Antibody Fv variants against a RelE/ParE family toxin

The target is a type II toxin-antitoxin system RelE/ParE family toxin from Bacteroidota. All structures and outcomes here are predictions from a structural model, plausible but unverified by measurement.

Target sequence: MVEVIWTKKALGQLERAVKYIQDEQGTSYAKIVLNKILDSTELLENHPNIGTIEPLLKHKKSEYRFLVVWSYKIIYRMTKSKVVISRVFHTSRDPKKLKGI

Starting design: VH: QVQLVQSGAEVKKPGASVKVSCKASGYGLLGAVINWMRQAPGQGLEWMGWILFLNERTKYADKFQGRVTFTLDTSISTAYMELSRLRSDDTAVYYCARSEFNYPALLEYWGQGTLVTVSS VL: DVVMTQSPLSLPVTLGQPASISCRSSQSVVEAPGDTMLHWYLQKPGQSPQLLIYKVSNRASGVPDRFSGSGSGTDFTLKISRVEAEDVGVYYCMQSLNGRGTFGQGTKLEIK

A model of the two together, with the target as the first chain:
Amino acid sequence: MVEVIWTKKALGQLERAVKYIQDEQGTSYAKIVLNKILDSTELLENHPNIGTIEPLLKHKKSEYRFLVVWSYKIIYRMTKSKVVISRVFHTSRDPKKLKGI
Amino acid sequence: QVQLVQSGAEVKKPGASVKVSCKASGYGLLGAVINWMRQAPGQGLEWMGWILFLNERTKYADKFQGRVTFTLDTSISTAYMELSRLRSDDTAVYYCARSEFNYPALLEYWGQGTLVTVSS
Amino acid sequence: DVVMTQSPLSLPVTLGQPASISCRSSQSVVEAPGDTMLHWYLQKPGQSPQLLIYKVSNRASGVPDRFSGSGSGTDFTLKISRVEAEDVGVYYCMQSLNGRGTFGQGTKLEIK
């Protein structure tokens, strides 16, 4: 079992995504999407290797993986004892948004 | 600045319910975790549980499961704790406290406390 | 439930002298390396509790460096190198393993 930690950037991206969904599709649907994302990342606690290796970040020293939850891509990295949720963005976003990770 | 402002003191009879409010302000509120504690007169602190602002998920201490309910009104940034079927040994000061998203129950900022007195 | 046991429960101290408070957990409170979920709070007379030390040894903002925390696994210590009048109050250790909190009984520090 590993600890799951969110970066400030990933939390901020999640908050903005929730706000966008609320404005476009209403609060009830935003809550459903939010809960699905949170439930999926909680699975990493016991199953940290279920995400797909992120090919655009193979050059990094840490191993980066991703989950796709409906229309959202969730980038995380592995340390010895932690899963670090590093990015959350809509799958239609430019892959160059991983710059600086 | 992060602030937690609680509702005023209450006097209740045994068998009634009480609802204490905790208005939160400051940065990063959607990631905030609002914890509830109580302290009986002359006694130590007791953790009751928490609610997450982001999705309203709750965790309750086993002792209070079935008697306490945490809720939010996100439009006014306020958390509520409702304790039902009050007994005289529920007389205590009730505190809310804020934790960050990654470390729930790490109590970084505290409200001023709310005295609830239960007497016949 | 994780049970937290503090000692002593009452601690009279002479101004300027060191003080030490022990806290023991009934099981390990380590979530991961660097995340041992043991915290210390001070409740000054008539006030709400305030965070002093988090995750064993990290001082909260504004806490003087005369306060230090140490320990591992199940055995933890809060030290005050030189007690000042403003340090009077009740000290609580608390664990938060898996997002579930348990407080120790409290240690009342008084100036003798």
């Amino acid at each position: 079992m590993v600890e799951v930690i969110w970066t400030k950037k990933a939390l901020g991206q999640l908050e903005r995504a929730v706000k966008y969904i609320q404005d476009e599709q209403g609060t009830s649907y935003a809550k459903i999407v939010l809960n699905k994302i949170l439930d999926s990342t909680e699975l990493l606690e016991n199953h940290p290797n279920i995400g797909t290796i992120e090919p655009l970040l193979k050059h990094k020293k840490s191993e980066y993986r991703f989950l796709v939850v409906w229309s959202y891509k969730i980038i995380y990295r592995m340390t010895k004892s932690k899963v670090v949720i590093s990015r959350v963005f809509h799958t239609s976003r430019d892959p160059k948004k991983l710059k600086g990770i | 600045q992060v602030q937690l402002v609680q509702s005023g003191a209450e006097v209740k009879k045994p068998g009634a319910s009480v609802k204490v409010s905790c208005k939160a302000s400051g940065y990063g509120l959607l990631g905030a975790v609002i914890n509830w504690m109580r302290q009986a007169p002359g006694q130590g602190l007791e953790w009751m549980g928490w609610i997450l602002f982001l999705n309203e998920r709750t965790k309750y201490a086993d002792k209070f499961q079935g008697r306490v309910t945490f809720t939010l009104d996100t439009s006014i940034s306020t958390a509520y704790m409702e304790l039902s079927r009050l007994r005289s040994d529920d007389t205590a000061v009730y505190y809310c406290a804020r934790s960050e998203f990654n470390y729930p129950a790490l109590l970084e900022y505290w409200g001023q406390g709310t005295l609830v007195t239960v007497s016949s | 439930d994780v049970v937290m046991t503090q000692s002593p429960l009452s601690l009279p101290v002479t101004l300027g002298q060191p003080a030490s408070i022990s806290c023991r957990s009934s099981q390990s409170v380590v979530e991961a390396p660097g995340d041992t979920m043991l915290h210390w709070y001070l409740q000054k007379p008539g006030q709400s509790p305030q965070l002093l030390i988090y995750k064993v040894s990290n001082r909260a903002s504004g806490v003087p460096d005369r306060f230090s925390g140490s320990g591992s696994g199940t055995d933890f210590t809060l030290k005050i190198s030189r007690v000042e009048a403003e340090d009077v109050g009740v000290y609580y250790c608390m664990q938060s393993l898996n997002g579930r909190g348990t407080f120790g009984q409290g240690t009342k520090l008084e100036i003798k």

Numbering is sequential along each chain, with no antibody scheme. The heavy chain covers a helical face of the target. Heavy-chain L30 rests on target E15, heavy-chain L54 on target L14 and L34, and heavy-chain N55 on target L34, with a hydrogen bond to N35. Heavy-chain E56 and R57 form salt bridges with target K31 and E42, respectively. In CDR-H3, F101, N102 and Y103 gather around the target strand carrying I5 and W6. Light-chain CDR-L1 lies beside target E3, S81 and K82.

Step 1 is light-chain E31T, replacing a glutamate close to the like charge of target E3. Relative to the incumbent, here the starting design, the change is predicted to disfavor complex formation. The variant has no reliable pose, so removing the charge is apparently not enough.

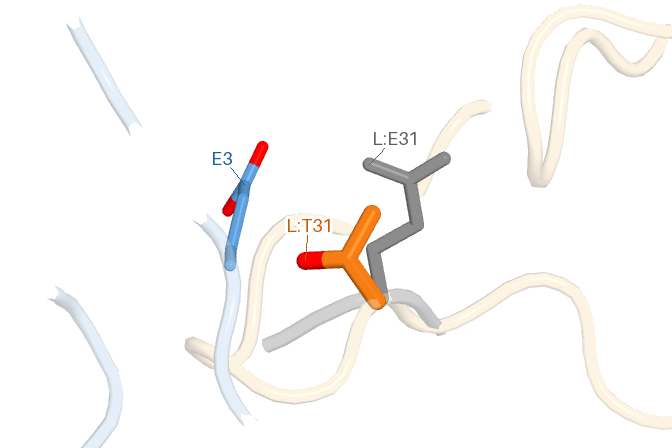
Light-chain E31T overlaid on the earlier pose near target E3, with the old side chain gray, the new one orange and target residues blue. Each close-up shows one of several predicted models, with close polar atoms joined by dashes; some don't hold up in repeat predictions, and the text doesn't count them.

Step 2, light-chain E31D, shortens the same acid near target E3. With this change included, the binder is expected to underperform the incumbent. Its placement is uncertain. Aspartate keeps the negative charge, but that does not explain why it fares worse than glutamate.

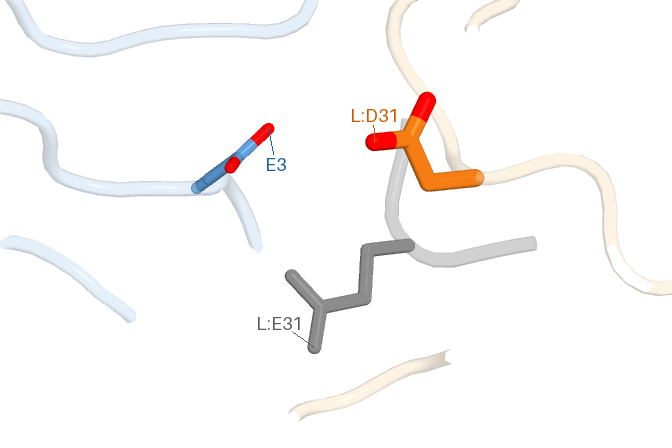
Light-chain E31D beside target E3.

Step 3 is heavy-chain L30K, where leucine leans on target E15. The binder bearing it is predicted to stick less well than the incumbent. No dependable pose emerges. Lysine could in principle pair with the glutamate, so the result suggests that nonpolar packing matters more here.

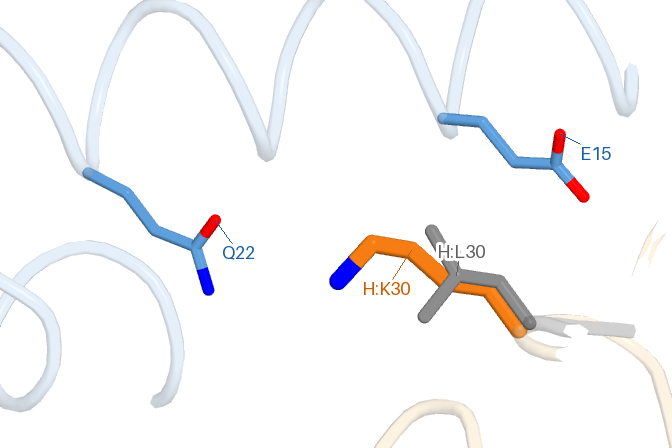
Heavy-chain L30K overlaid on the earlier pose, with target E15 and Q22.

Step 4, light-chain E31S, puts a small hydroxyl side chain in place of the acid near target E3. Following this change, the binder is predicted to bind less tightly. The model cannot place it with confidence, leaving no contacts to explain the loss.

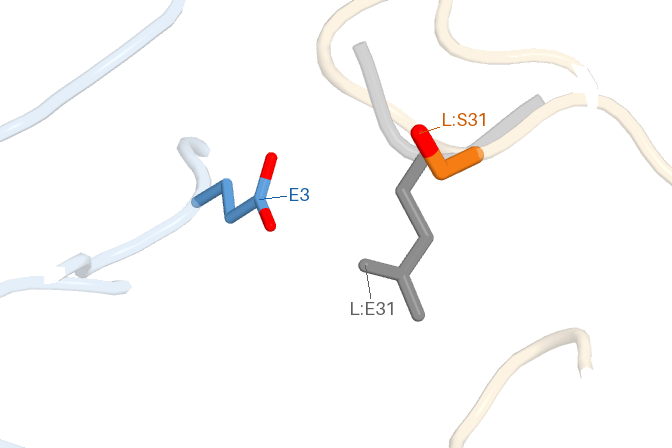
Light-chain E31S beside target E3.

Step 5 is heavy-chain G31R, at a glycine that only grazes target E15. The calculations indicate that it favors complex formation. The arginine lies against target L11 and E15 and forms a salt bridge with the latter. Its long side chain probably covers helix surface that glycine cannot reach, while adding a complementary charge. This variant becomes the incumbent.

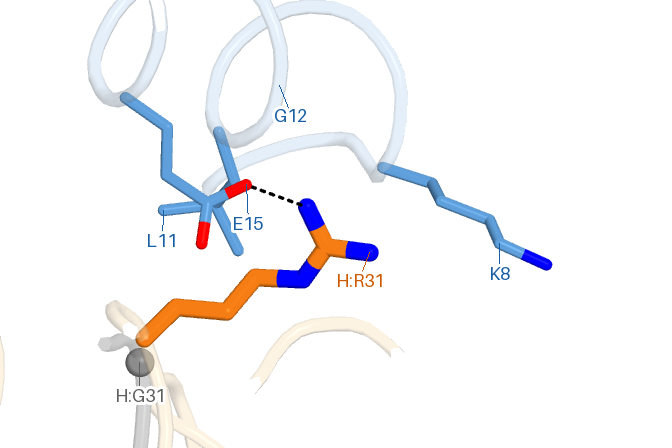
Heavy-chain G31R with target K8, L11, G12 and E15.

Step 6 is heavy-chain N102W. The asparagine touches target I5 and W6 and hydrogen-bonds to the W6 backbone. Relative to the incumbent, the change is predicted to strongly disfavor complex formation. No trustworthy pose results. Tryptophan is probably too bulky for the site and unable to reproduce the amide's bond to the strand.

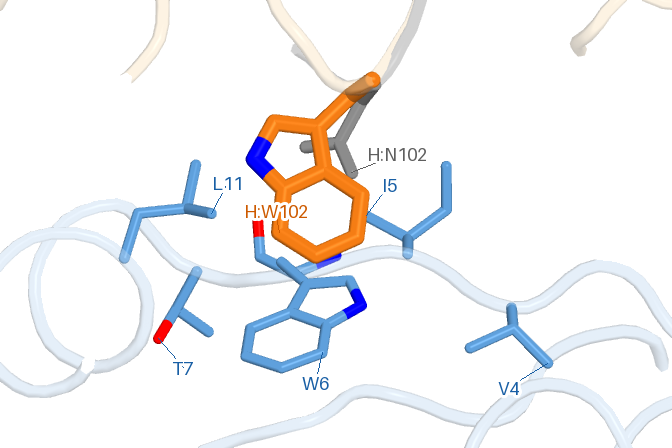
Heavy-chain N102W overlaid on the earlier pose, with target I5, W6 and nearby residues.

Step 7 is light-chain D35R. The aspartate presses against the like-charged target E3 and forms a salt bridge with target K82. With arginine included, the binder is expected to underperform the incumbent. The new residue packs and pairs with E3, but the K82 bridge disappears and heavy-chain Y103 loses contact with target I5. The trade seems to cost more than it returns.

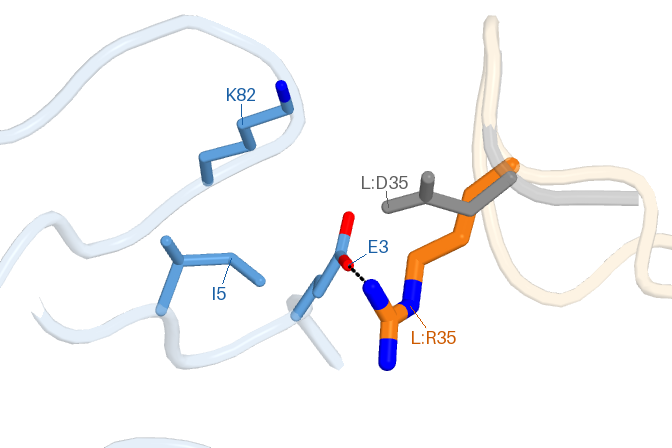
Light-chain D35R with target E3, I5 and K82.

Step 8, light-chain P33N, replaces a proline resting on target S81. The binder bearing it is predicted to stick far less well than the incumbent. Its pose is unresolved. Asparagine may alter the loop's shape or fit poorly in this space, though no contacts confirm either.

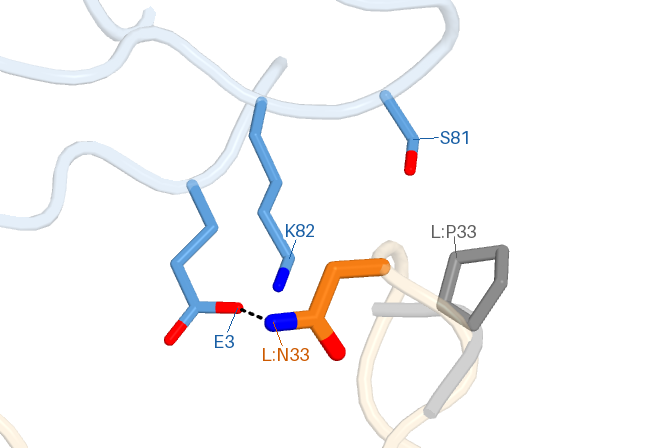
Light-chain P33N with target E3, S81 and K82.

Step 9 is heavy-chain R57H+F101L. In the incumbent, the arginine hydrogen-bonds to target N35 and pairs with target D39, while the phenylalanine sits on target W6 and L11. Following these changes, the binder is predicted to bind much less tightly. There is no reliable pose. Loss of the charge, the aromatic ring or both could be responsible.

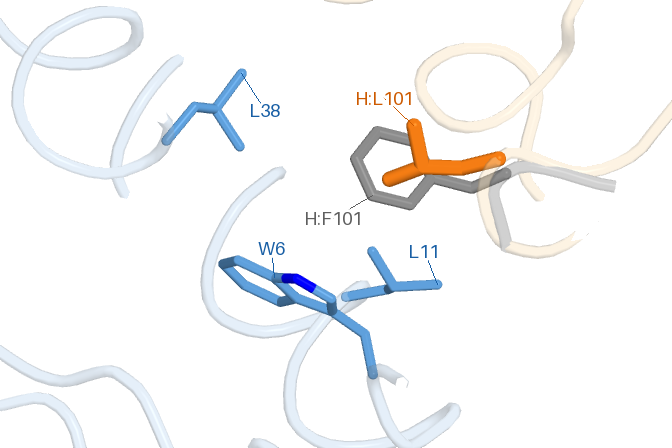
Heavy-chain F101L from the double variant, overlaid on the earlier pose with target W6, L11 and L38.

Step 10 is heavy-chain F101V alone, removing the ring that meets target W6 and L11. The calculations indicate that it strongly disfavors complex formation. The binder finds no clear placement. Valine is likely too short to span these two nonpolar residues.

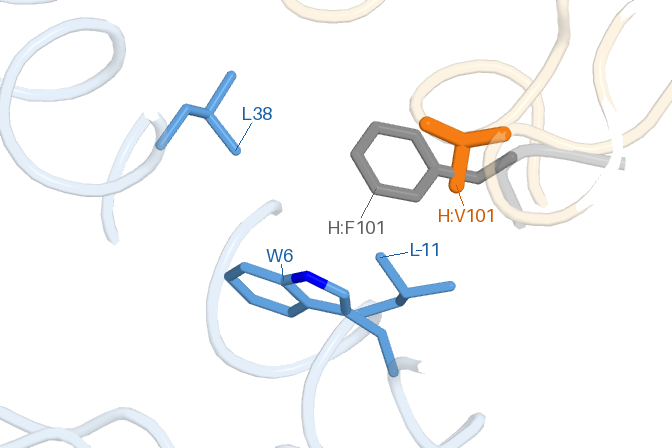
Heavy-chain F101V overlaid on the earlier pose, with target W6, L11 and L38.

Step 11 is heavy-chain Y103H, where tyrosine lies against target I5. Relative to the incumbent, the change seems in the model to greatly disfavor complex formation. The pose is uncertain, but a smaller, more polar ring plausibly makes a poorer partner for isoleucine.

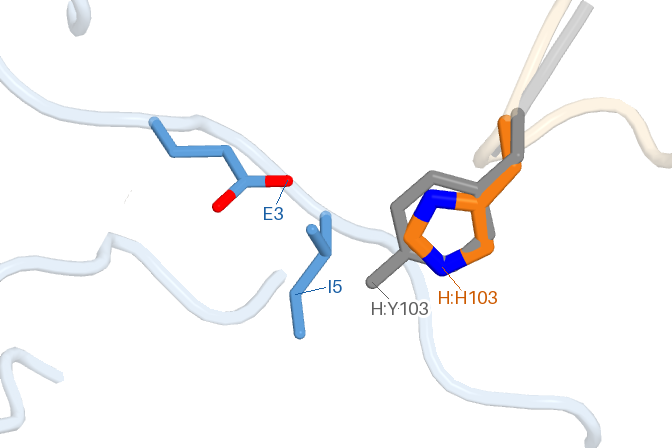
Heavy-chain Y103H with target E3 and I5.

Step 12, heavy-chain L30F, enlarges the leucine resting on target E15. With this change included, the binder is expected to outbind the incumbent. Phenylalanine reaches both target L14 and E15, and heavy-chain L54 exchanges its contact with target L14 for one with L38. Heavy-chain R31 loses its packing and salt bridge with target E15, so broader nonpolar coverage appears to outweigh that pairing. L30F joins G31R in the incumbent.

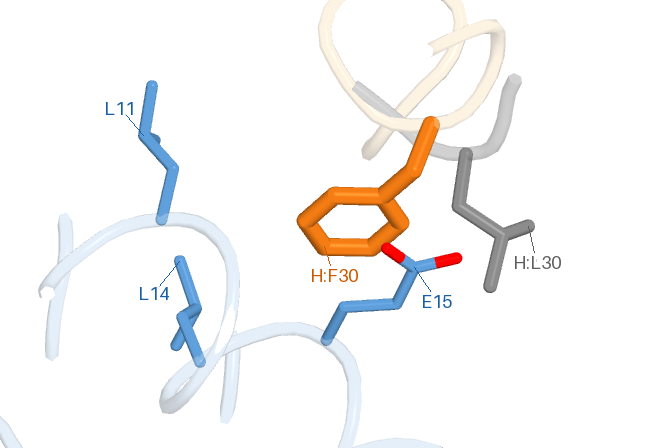
Heavy-chain L30F with target L11, L14 and E15.

Step 13 is heavy-chain L54I, at a leucine now touching target L34 and L38. The binder bearing it is predicted to stick better than the incumbent. Isoleucine keeps the same partners, while heavy-chain E56 loses its salt bridge with target K31. These contacts do not explain the gain, though different branching may fit the helix more closely. The change is carried forward.

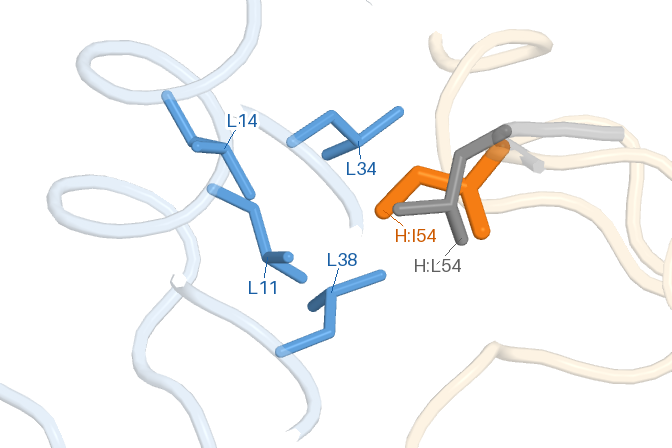
Heavy-chain L54I with target L11, L14, L34 and L38.

Step 14, heavy-chain Y103N, replaces the ring on target I5 with a small amide. Following this change, the binder is predicted to bind less tightly than the incumbent. Asparagine makes no lasting target contact. Heavy-chain F101 also leaves target L11, and light-chain D35 stops packing against target E3, suggesting that the tyrosine helps seat its neighbors.

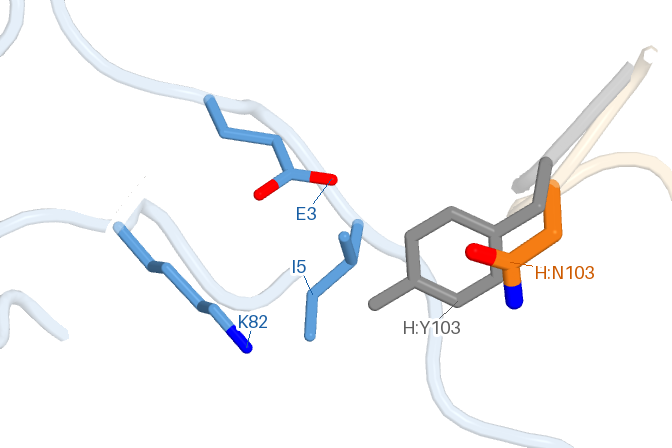
Heavy-chain Y103N with target E3, I5 and K82.

Step 15 is heavy-chain F30K, at the ring covering target L14 and E15. The calculations indicate that it strongly disfavors complex formation. As in step 3, lysine gives no dependable pose, consistent with a need for nonpolar bulk here.

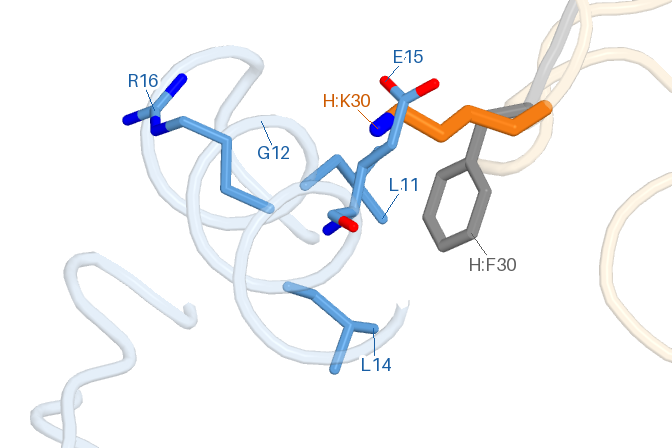
Heavy-chain F30K overlaid on the earlier pose, with target L14, E15 and nearby residues.

Step 16 is light-chain E31S+P33G. The glutamate lies near target E3 and the proline against target S81. Relative to the incumbent, the pair is predicted to favor complex formation. The serine hydrogen-bonds to target E3, and the glycine backbone to target E3 and S81, while light-chain D35 stops packing against E3. Glycine brings flexibility and a backbone NH that proline lacks, which may let the loop bond to the acid it previously repelled. E31S alone fared worse in an earlier background and P33G is untested alone, so neither gets separate credit. Both are kept.

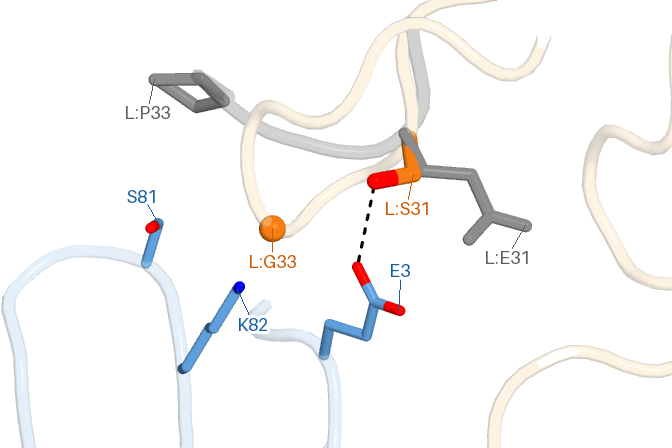
Light-chain E31S+P33G with target E3, S81 and K82, the old binder overlaid on the new pose.

The best design overall carries heavy-chain L30F+G31R+L54I and light-chain E31S+P33G. It ranks far above the start in the predictions, and its interface is modelled with confidence.

Final design: VH: QVQLVQSGAEVKKPGASVKVSCKASGYGLFRAVINWMRQAPGQGLEWMGWILFINERTKYADKFQGRVTFTLDTSISTAYMELSRLRSDDTAVYYCARSEFNYPALLEYWGQGTLVTVSS VL: DVVMTQSPLSLPVTLGQPASISCRSSQSVVSAGGDTMLHWYLQKPGQSPQLLIYKVSNRASGVPDRFSGSGSGTDFTLKISRVEAEDVGVYYCMQSLNGRGTFGQGTKLEIK

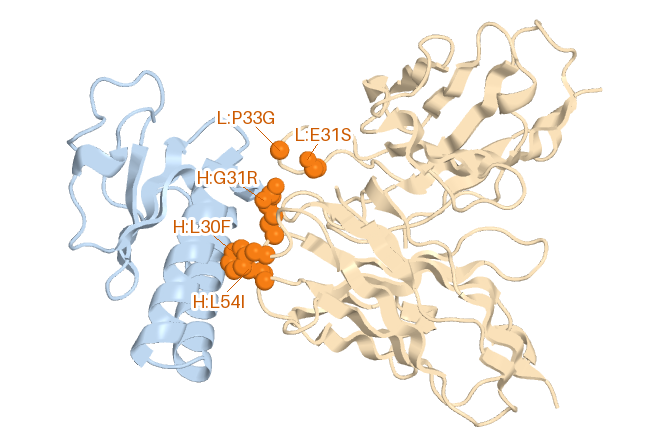
The final complex, with the target pale blue, the binder pale orange and side chains that differ from the start as orange spheres.

Against this target's helices, the predictions favor nonpolar coverage: phenylalanine at heavy-chain 30 over target L14 and E15, and isoleucine at heavy-chain 54 over target L34 and L38. Arginine is preferred to glycine at heavy-chain 31, although it ends up resting on target L11, near the like charge of K8 and without its salt bridge. Heavy-chain N55 and R57 add polar links to target N35 and D39.

At the strand, the predictions favor an aromatic heavy-chain F101 on target W6 and L11, and the compact amide of heavy-chain N102 bonded to the W6 backbone. Heavy-chain Y103 beats both replacements tried, though its contact with target I5 is not evident in the final interface. Around target E3 and S81, they favor light-chain S31 and G33 together as small hydrogen-bonding partners, with light-chain D35 kept for target K82.

The changes to avoid, on these predictions, are lysine at heavy-chain 30, smaller replacements for the CDR-H3 aromatics, tryptophan at heavy-chain 102, asparagine at light-chain 33 and charge reversal at light-chain 35. None of the lone changes at light-chain 31 helps either. Matching a nearby charge appears to be a poor guide here unless packing and loop shape also fit.